Designing a nanobody against a pyrimidine/purine nucleoside phosphorylase

The surface this nanobody covers is made of several beta strands and the loops beside them, with aromatic side chains set among charged and polar ones. It belongs to a pyrimidine/purine nucleoside phosphorylase from Gallionellaceae. All the binding outcomes here are predictions, drawn from computed models of the two proteins together, and nothing has been measured.

The target sequence: MSDKFDNVSVGKKANVFFDGKCVSHSVYFSDGSRKTCGVILPDSQLTFNVGAPELMEITCGECSVKVAGESAFKTYAAGSSFKVAGNSSFEIRTGAEAVDYVCSFG

The starting nanobody: EVQLVESGGGLVQAGESLRLSCAASGSISNIEGAGWYRQPPGKQREGVAAIFIGGLMYYAESVKGRFAISKANAKNTVYLQMNSLRPEDTAVYYCKVYLPRNDYWGQGTQVTVSS

The predicted pose of the binder on its target:
Amino acid sequence: MSDKFDNVSVGKKANVFFDGKCVSHSVYFSDGSRKTCGVILPDSQLTFNVGAPELMEITCGECSVKVAGESAFKTYAAGSSFKVAGNSSFEIRTGAEAVDYVCSFG
Amino acid sequence: EVQLVESGGGLVQAGESLRLSCAASGSISNIEGAGWYRQPPGKQREGVAAIFIGGLMYYAESVKGRFAISKANAKNTVYLQMNSLRPEDTAVYYCKVYLPRNDYWGQGTQVTVSS
Repeated sequence: MSDKFDNVSVGKKANVFFDGKCVSHSVYFSDGSRKTCGVILPDSQLTFNVGAPELMEITCGECSVKVAGESAFKTYAAGSSFKVAGNSSFEIRTGAEAVDYVCSFG
Repeated sequence: EVQLVESGGGLVQAGESLRLSCAASGSISNIEGAGWYRQPPGKQREGVAAIFIGGLMYYAESVKGRFAISKANAKNTVYLQMNSLRPEDTAVYYCKVYLPRNDYWGQGTQVTVSS
């Protein structure tokens, strides 16, 4: 996986969630699609509600995630990903290190 | 929760025009953009047009010069002006909005273009 996106537009205003524990920027592609690139700070336990379906790709660090309806948390490290169905939710937990991600929407 | 309602669909003859509207309501602060997608009969949903904050626009190659996306910020409404309609434009048209953390879809409106 490439470490960068080429030929994209980036929203200058940061998206800030959970009192600063999660921060992202929107990235706009030439095919009309949008992704977000974000960071979740260490020692965070956050619950995200999902509208359209999502693909969460972990690009740095390691986290534990429980998707709604599943019985247990699973570990995701850099290079791994998880999907969340539309109109669902997931809980994500970070340890001592921050976690970087890319979110794509279906 | 965000709710999107599309309107303006219907049956028209080839060469005619339609204007689709998508009205957004609910927890709709900080909308970053909106778009239109369509699903032709028996095919997968495809992107048609999008407009993002700052005026960045996208159009699928098949609709360039015929369709125009616009928005009325005071009404939280996004429009798709569809001119010179062709039978291959027949599809269910869906509105999508882009918020800082989430995207949301509308329920769709049928557009049928007869030859």

Residues are numbered sequentially along each chain, not by an antibody scheme. At the start, the binder's CDR1 reaches target S26, Y28 and R34, while CDR2 lies over Y28 and the loop at S30. CDR3 runs past target F17, R34 and F48 toward the end of the target chain. A script picks the substitutions, and each variant is compared with the current lead, the best design up to that point.

What does R101→I do in CDR3? The binder's arginine lies against target F17 and F48 and forms a salt bridge with target E54.

Result: The variant is less likely to bind, by the model, and is dropped. Isoleucine still touches both phenylalanines but cannot pair with E54. Small gains elsewhere, including a hydrogen bond from binder K96 to the backbone of target G106, apparently do not cover that loss in this setting.

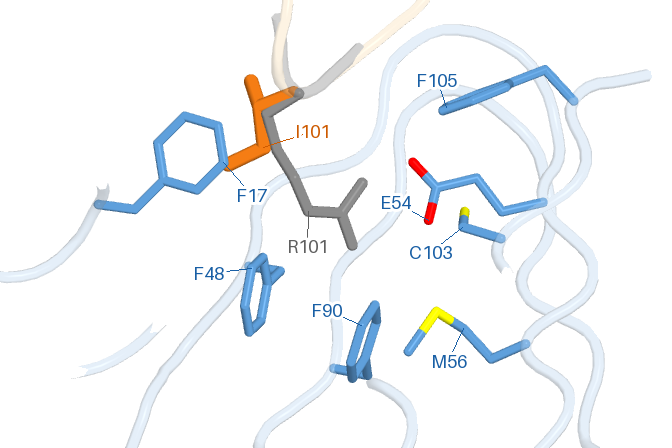
R101→I near target F17, F48 and E54, with the old side chain in gray, the new one in orange and target residues in blue. In every panel, a dashed line is a polar contact in that particular model; the description keeps to bonds found in a majority of the models.

How about Y104→Q? This CDR3 tyrosine rests on target G51, in a loop.

Result: The substitution is predicted to destabilize the complex greatly, and the model cannot place the binder with confidence. Glycine leaves the target backbone exposed, and a flat ring may cover it better than a flexible amide does, though there is no reliable structure to check this against.

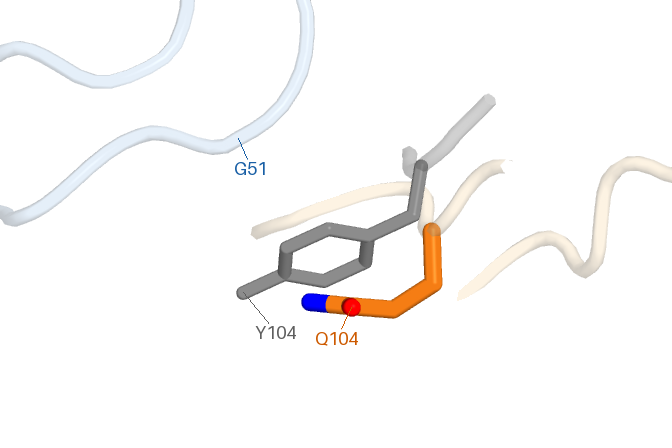
Y104→Q beside target G51.

What happens with P100→T? The binder's proline, also in CDR3, sits against target N15 and F17.

Result: By the model, binding becomes less likely. Threonine touches the same residues, so the contacts do not explain the decline. Proline restricts the backbone, and it may be helping to hold the loop in shape.

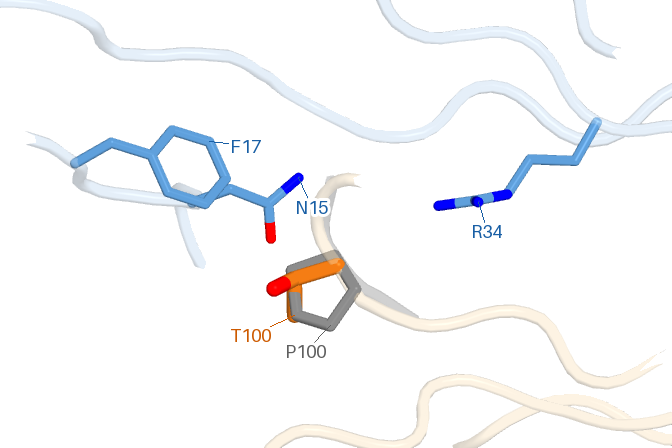
P100→T with target N15, F17 and R34.

Over in CDR2, what is the effect of Y58→G? The tyrosine lies across target S30, D31 and G32.

Result: This variant is far less likely to bind, by the model, and no dependable binding arrangement emerges. Glycine removes the whole side chain and loosens the backbone, and either change could cost the binder its hold on this target loop.

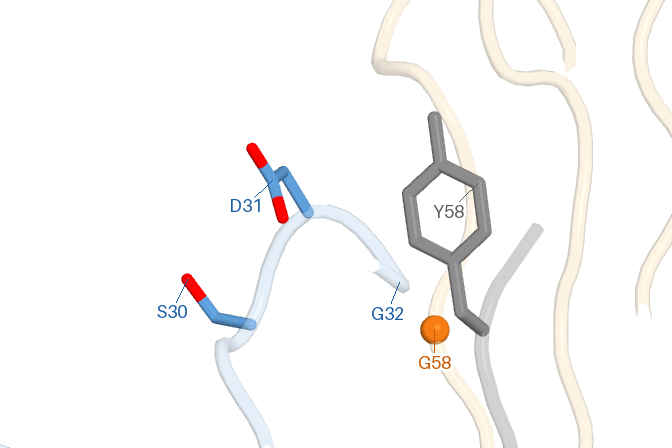
Y58→G next to target S30, D31 and G32.

What does D103→Q bring to CDR3? The binder's aspartate forms a salt bridge with target R34, touches target F105, and makes a backbone-to-backbone hydrogen bond with target A52.

Result: The model predicts a much less stable complex and is unsure where the binder sits. Glutamine is both neutral and longer than aspartate, and this variant alone cannot separate charge from size.

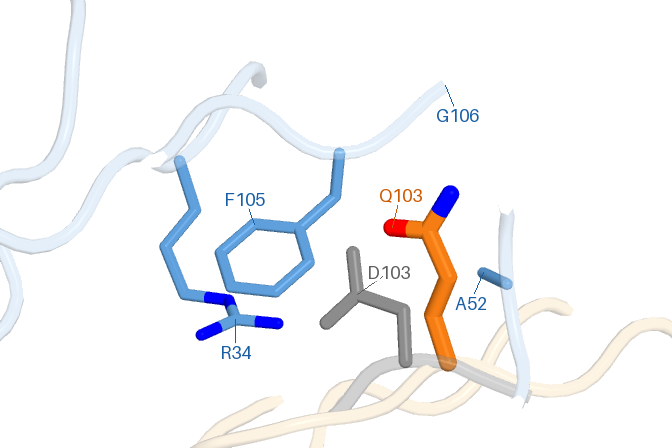
D103→Q among target R34, A52, F105 and G106.

And D103→W? This replaces the same aspartate, lying among target R34, A52 and F105, with a large aromatic ring.

Result: Binding is again far less likely, by the model, with no trustworthy placement of the nanobody. A plausible reason is that tryptophan needs more room than exists where the two backbones come close enough to hydrogen bond.

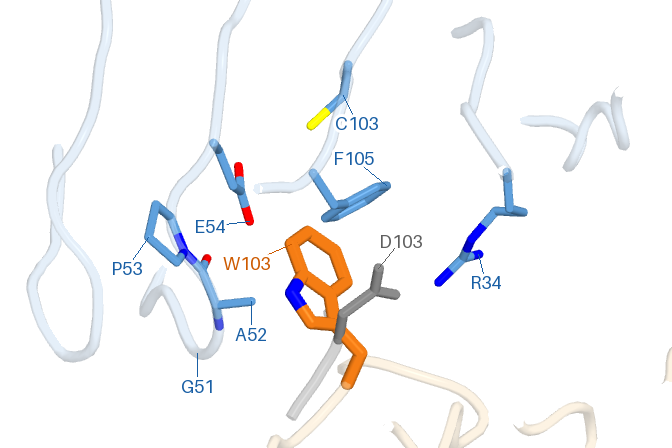
D103→W laid onto the earlier design's pose, near target R34, A52, P53 and F105.

What about D103→A? Here a methyl group takes the place of the side chain that pairs with target R34 and touches target F105.

Result: The substitution is predicted to stabilize the complex, and this variant becomes the current lead. The salt bridge is gone, but the backbone bond to A52 and the contact with F105 remain. Elsewhere, binder A50 reaches target G32, binder I53 reaches target Y28, and binder K96 hydrogen bonds to the backbone of F105. Taken with the glutamine and tryptophan results, this suggests a tight spot where a small side chain lets the whole binder settle closer.

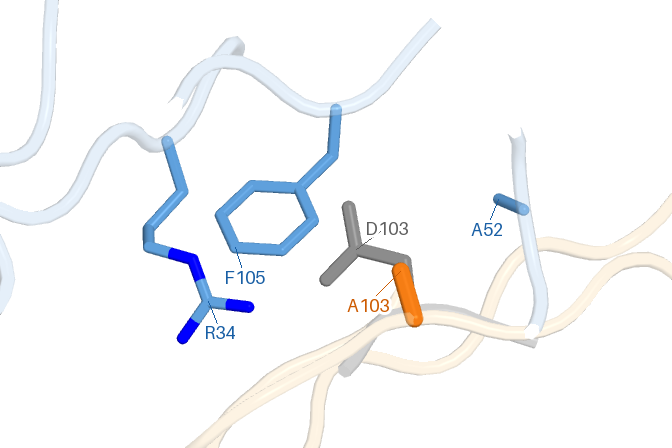
D103→A with target R34, A52 and F105.

How does R101→I fare in the lead that carries A103? As before, the binder's arginine touches target F17 and F48 and pairs with target E54.

Result: This time the variant is more likely to bind, by the model, and it takes over as the current lead, carrying A103 and I101. Isoleucine again keeps the phenylalanine contacts and gives up the salt bridge, so the local contacts do not explain the reversal. Perhaps the seating allowed by A103 lets a compact hydrophobic side chain fit the aromatic patch better. The two backgrounds differ only at position 103, so that residue changes the predicted value of this substitution.

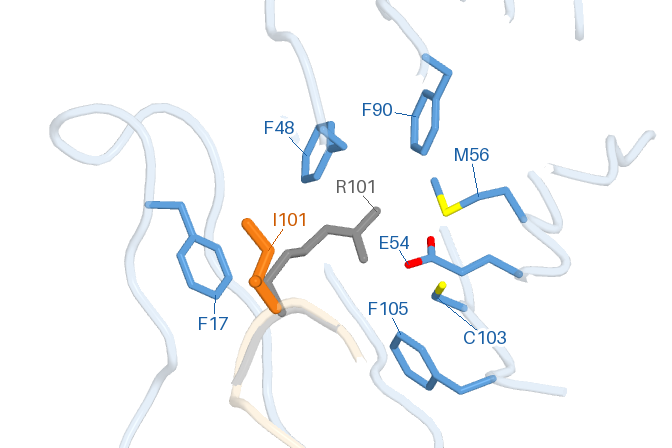
R101→I in the A103 background, near target F17, F48 and E54.

What does E32→Q do in CDR1? The binder's glutamate hydrogen bonds to target S26 and Y28, lies against the Y28 side chain, and forms a salt bridge with target R34.

Result: It is predicted to destabilize the complex, and the lead stands. Glutamine hydrogen bonds to target N15, S26 and R34, but the salt bridge and the contacts with Y28 are lost, and binder I53 also leaves Y28. Because the two side chains are nearly the same size, the negative charge is probably what matters.

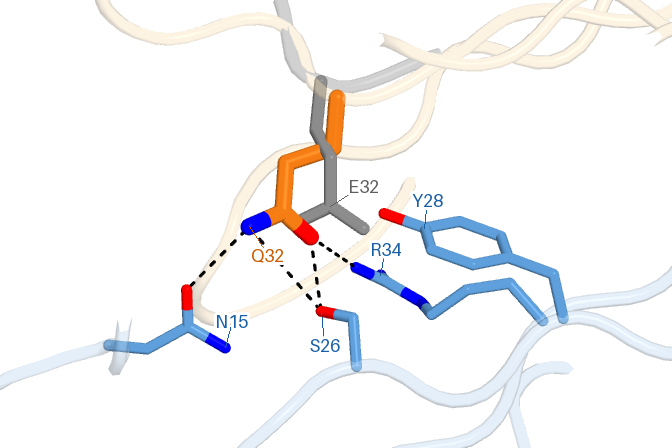
E32→Q among target N15, S26, Y28 and R34.

What follows from Y98→S? This CDR3 tyrosine lies against target R34.

Result: The model makes this variant much less likely to bind. Serine still touches R34, while binder I53 loses its contact with target Y28. A ring can cover the flat, charged end of an arginine in a way that serine cannot, which may account for the size of the drop.

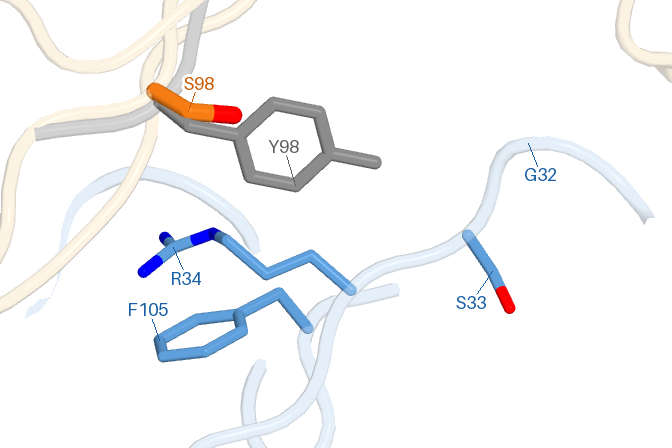
Y98→S near target G32, S33, R34 and F105.

How does P100→V compare with the current lead? The binder's proline still rests on target N15 and F17.

Result: Valine is predicted to leave the complex less stable. It keeps both contacts, although binder I53 slips away from target Y28. A polar and a nonpolar replacement of similar size have now both fallen short, which points toward proline's ring and its backbone constraint as the useful features.

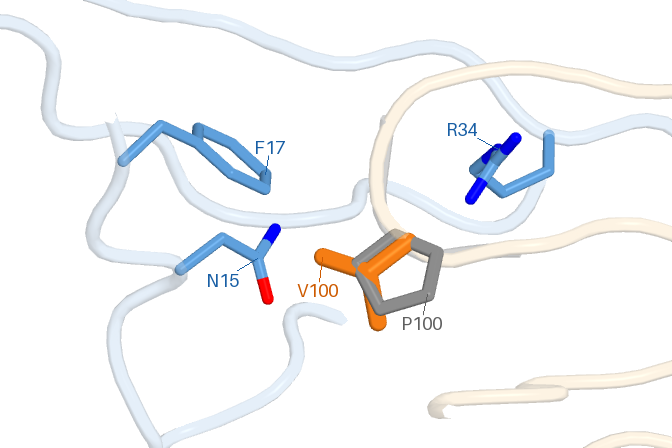
P100→V with target N15, F17 and R34.

What about Y98→H? The binder's tyrosine against target R34 is exchanged for a smaller, more polar ring.

Result: The variant is about as likely to bind as the lead, by the model, and is not carried forward. Histidine stays against R34 and adds a hydrogen bond to it. The backbone of binder P100 also bonds to R34, and binder K96 to the backbone of target G106, with no net benefit. Set beside serine, this suggests that a flat ring matters more here than tyrosine in particular.

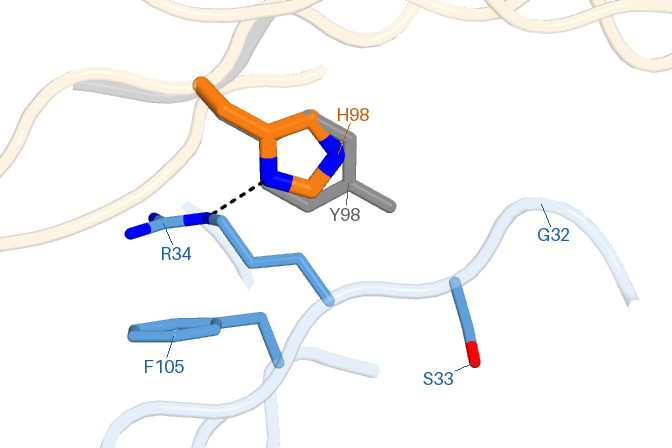
Y98→H near target G32, S33, R34 and F105.

What is the effect of N102→A? This CDR3 asparagine hydrogen bonds to target R34 through its backbone, and to the backbone of target N49 through its side chain.

Result: The predicted stability of the complex is essentially unchanged, so the lead keeps N102. Alanine retains the backbone bond to R34 and loses the bond to N49, while binder K96 gains one to the backbone of target G106. The asparagine side chain seems to contribute little, or little enough to be offset.

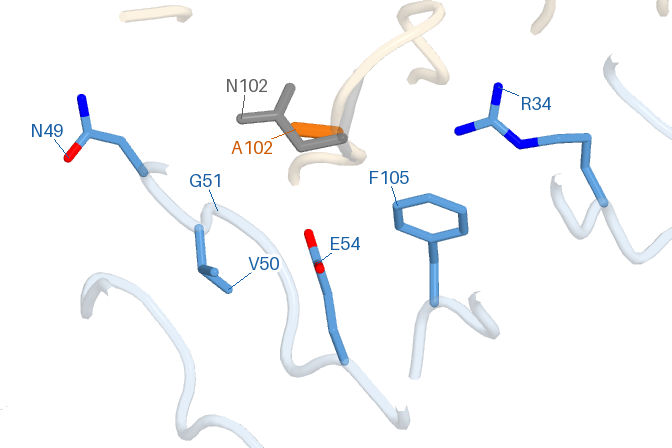
N102→A with target R34, N49, V50 and G51.

Back in CDR2, what does F52→L do? In the current lead, the phenylalanine touches target Y28, G32 and R34.

Result: By the model, the variant is less likely to bind. Leucine keeps Y28 and G32 but no longer reaches R34. Its neighbors suffer too, with binder L56 losing target Y28 and binder Y58 losing target S30. The broad ring probably spans this surface and supports the rest of CDR2 better than a branched chain can.

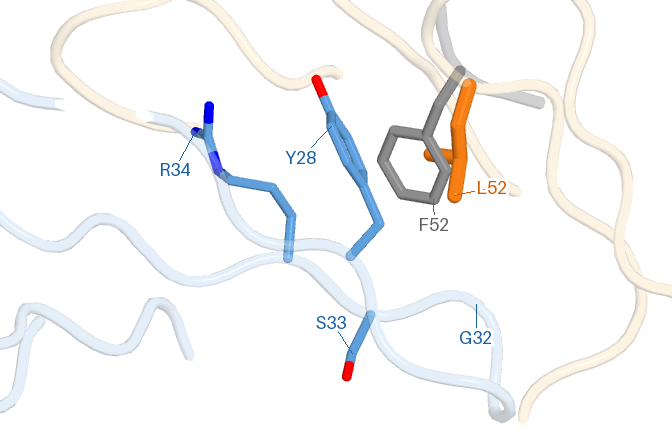
F52→L against target Y28, G32, S33 and R34.

What happens next door with I53→P? The binder's isoleucine touches target Y28, a contact that has come and gone between variants.

Result: Proline is predicted to stabilize the complex, and it joins A103 and I101 in the current lead. It keeps the contact with Y28, and binder E32 now lies against target R34 as well as forming the salt bridge. Proline may fix the CDR2 turn in a suitable shape while presenting its ring to the tyrosine.

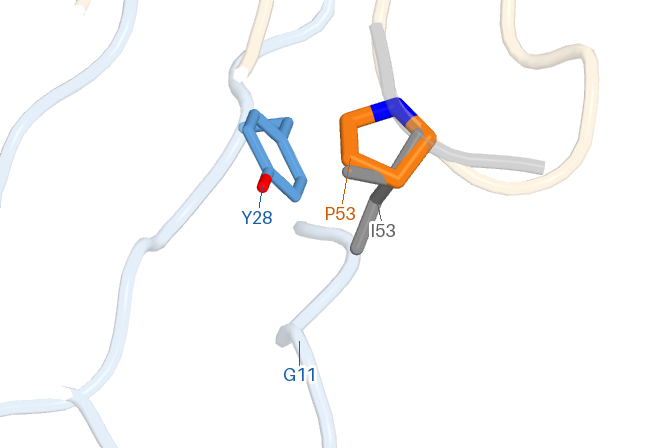
I53→P near target G11 and Y28.

How does P53→L perform? The binder's new proline sits against target Y28, and leucine offers a longer hydrophobic side chain.

Result: Binding is less likely, by the model, and proline stays. Leucine makes no consistent contact with the target, and binder E32 loses its added packing against target R34. Proline has now beaten both isoleucine and leucine, so loop shape seems to count for more here than hydrophobic bulk.

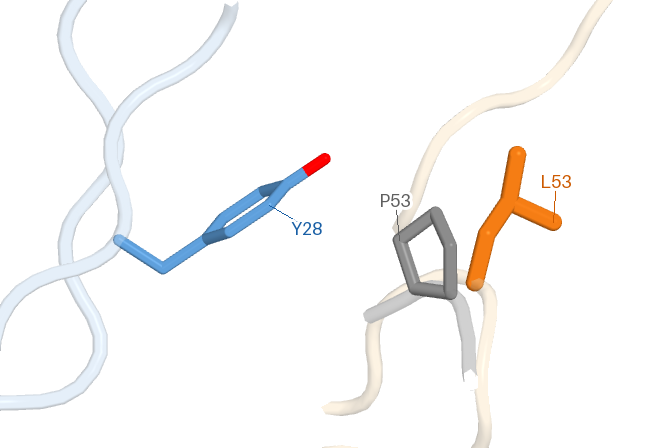
P53→L beside target Y28.

What does E32→Y do? The binder's glutamate hydrogen bonds to target S26 and Y28, packs against target Y28 and R34, and holds its salt bridge with R34.

Result: A large destabilization of the complex is predicted. Tyrosine still hydrogen bonds to S26 and Y28 and touches S26 and R34, but it has no charge to pair with the arginine. CDR3 gains a little contact, while in CDR2 binder A50 and F52 lose target G32 and binder P53 loses Y28. The ring probably adds crowding to the loss of charge already seen with glutamine.

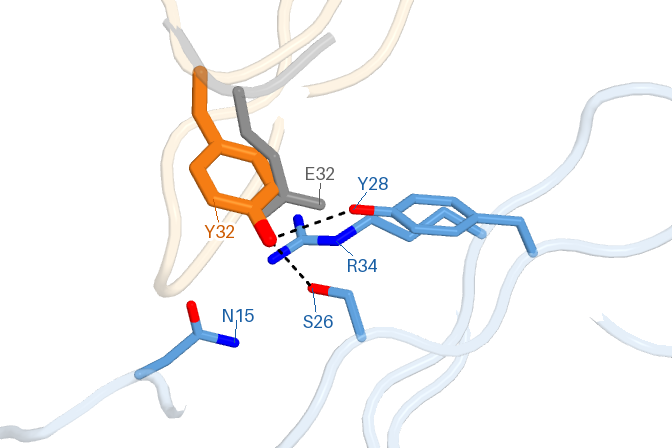
E32→Y among target N15, S26, Y28 and R34.

What about N102→F? The binder's asparagine still hydrogen bonds to target R34 and to the backbone of target N49.

Result: The variant is less likely to bind, by the model. Phenylalanine keeps the backbone bond to R34 and trades the N49 bond for packing against target F48, N49 and V50. Alanine lost that same bond without a penalty, so the likelier problem is a bulky ring beside polar backbone. Touching more of the target does not guarantee a better fit.

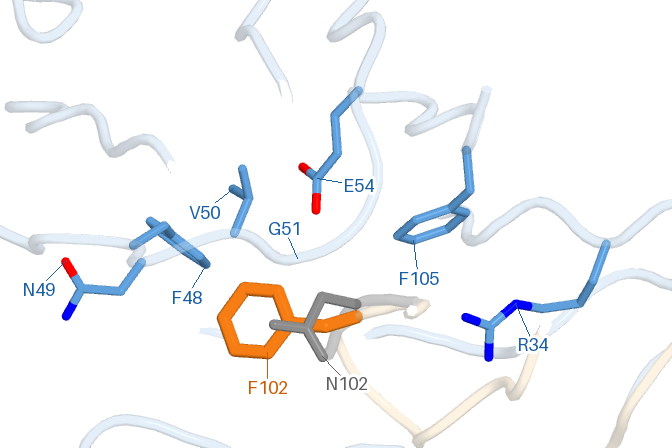
N102→F near target R34, F48, N49 and V50.

What does A103→D do now that I101 and P53 are present? The binder's alanine touches target F105 and shares a backbone hydrogen bond with target A52.

Result: The substitution is predicted to destabilize the complex markedly, and alanine is kept. Aspartate restores the salt bridge with target R34, and binder N102 gains contact with target V50. However, binder E32 and F52 lose their packing against R34, and binder L56 loses target Y28. The aspartate may draw the arginine away from better partners, or it may simply crowd a tight site.

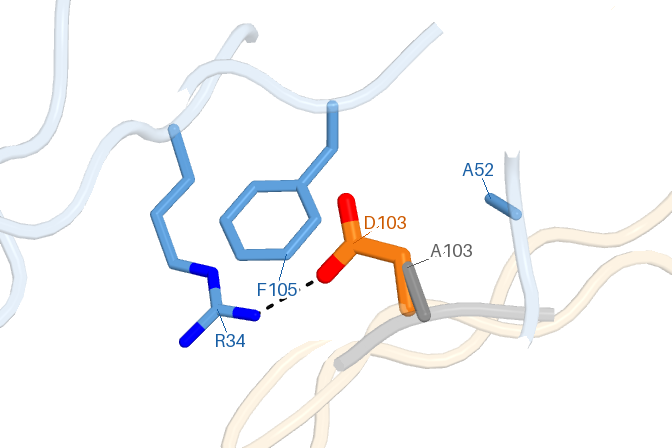
A103→D with target R34, A52 and F105.

The best design overall carries I53→P, R101→I and D103→A. By the model it is far more likely to bind than the starting nanobody, and its interface is predicted with confidence.

Its sequence: EVQLVESGGGLVQAGESLRLSCAASGSISNIEGAGWYRQPPGKQREGVAAIFPGGLMYYAESVKGRFAISKANAKNTVYLQMNSLRPEDTAVYYCKVYLPINAYWGQGTQVTVSS

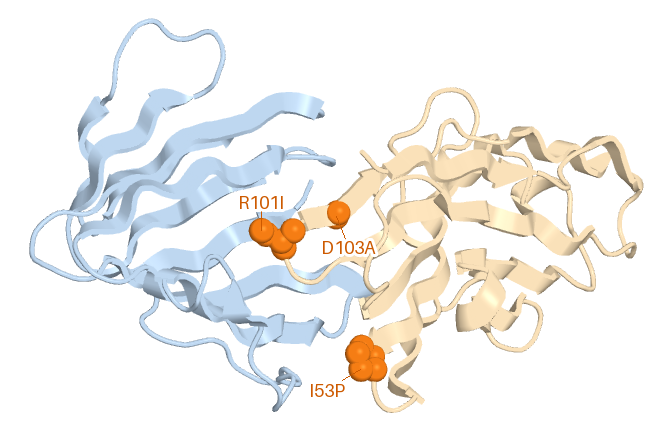
The whole final complex, with the target in pale blue, the binder in pale orange and the side chains that differ from the start as orange spheres.

So what does this target want from a binder? The predictions favor an interface built around target R34, with a glutamate at binder position 32 to pair with it, rings at 52 and 98 to lie against it, and backbone hydrogen bonds from 99 and 102. Tyrosine and histidine do about equally well at 98. The predictions also favor keeping Y58 and Y104 over the target's glycine-containing loops, and prolines at 53 and 100 beside target Y28 and F17.

Binder position 103 does best with a small, neutral alanine, and once that is present, a hydrophobic isoleucine at 101 suits target F17 and F48. Position 102 accepts asparagine or alanine. The predictions argue against bulky rings at 32, 102 and 103, against stripping the aromatic positions down, and against keeping every possible salt bridge. The one from binder E32 appears valuable, but the design with the best predicted binding does without those from positions 101 and 103.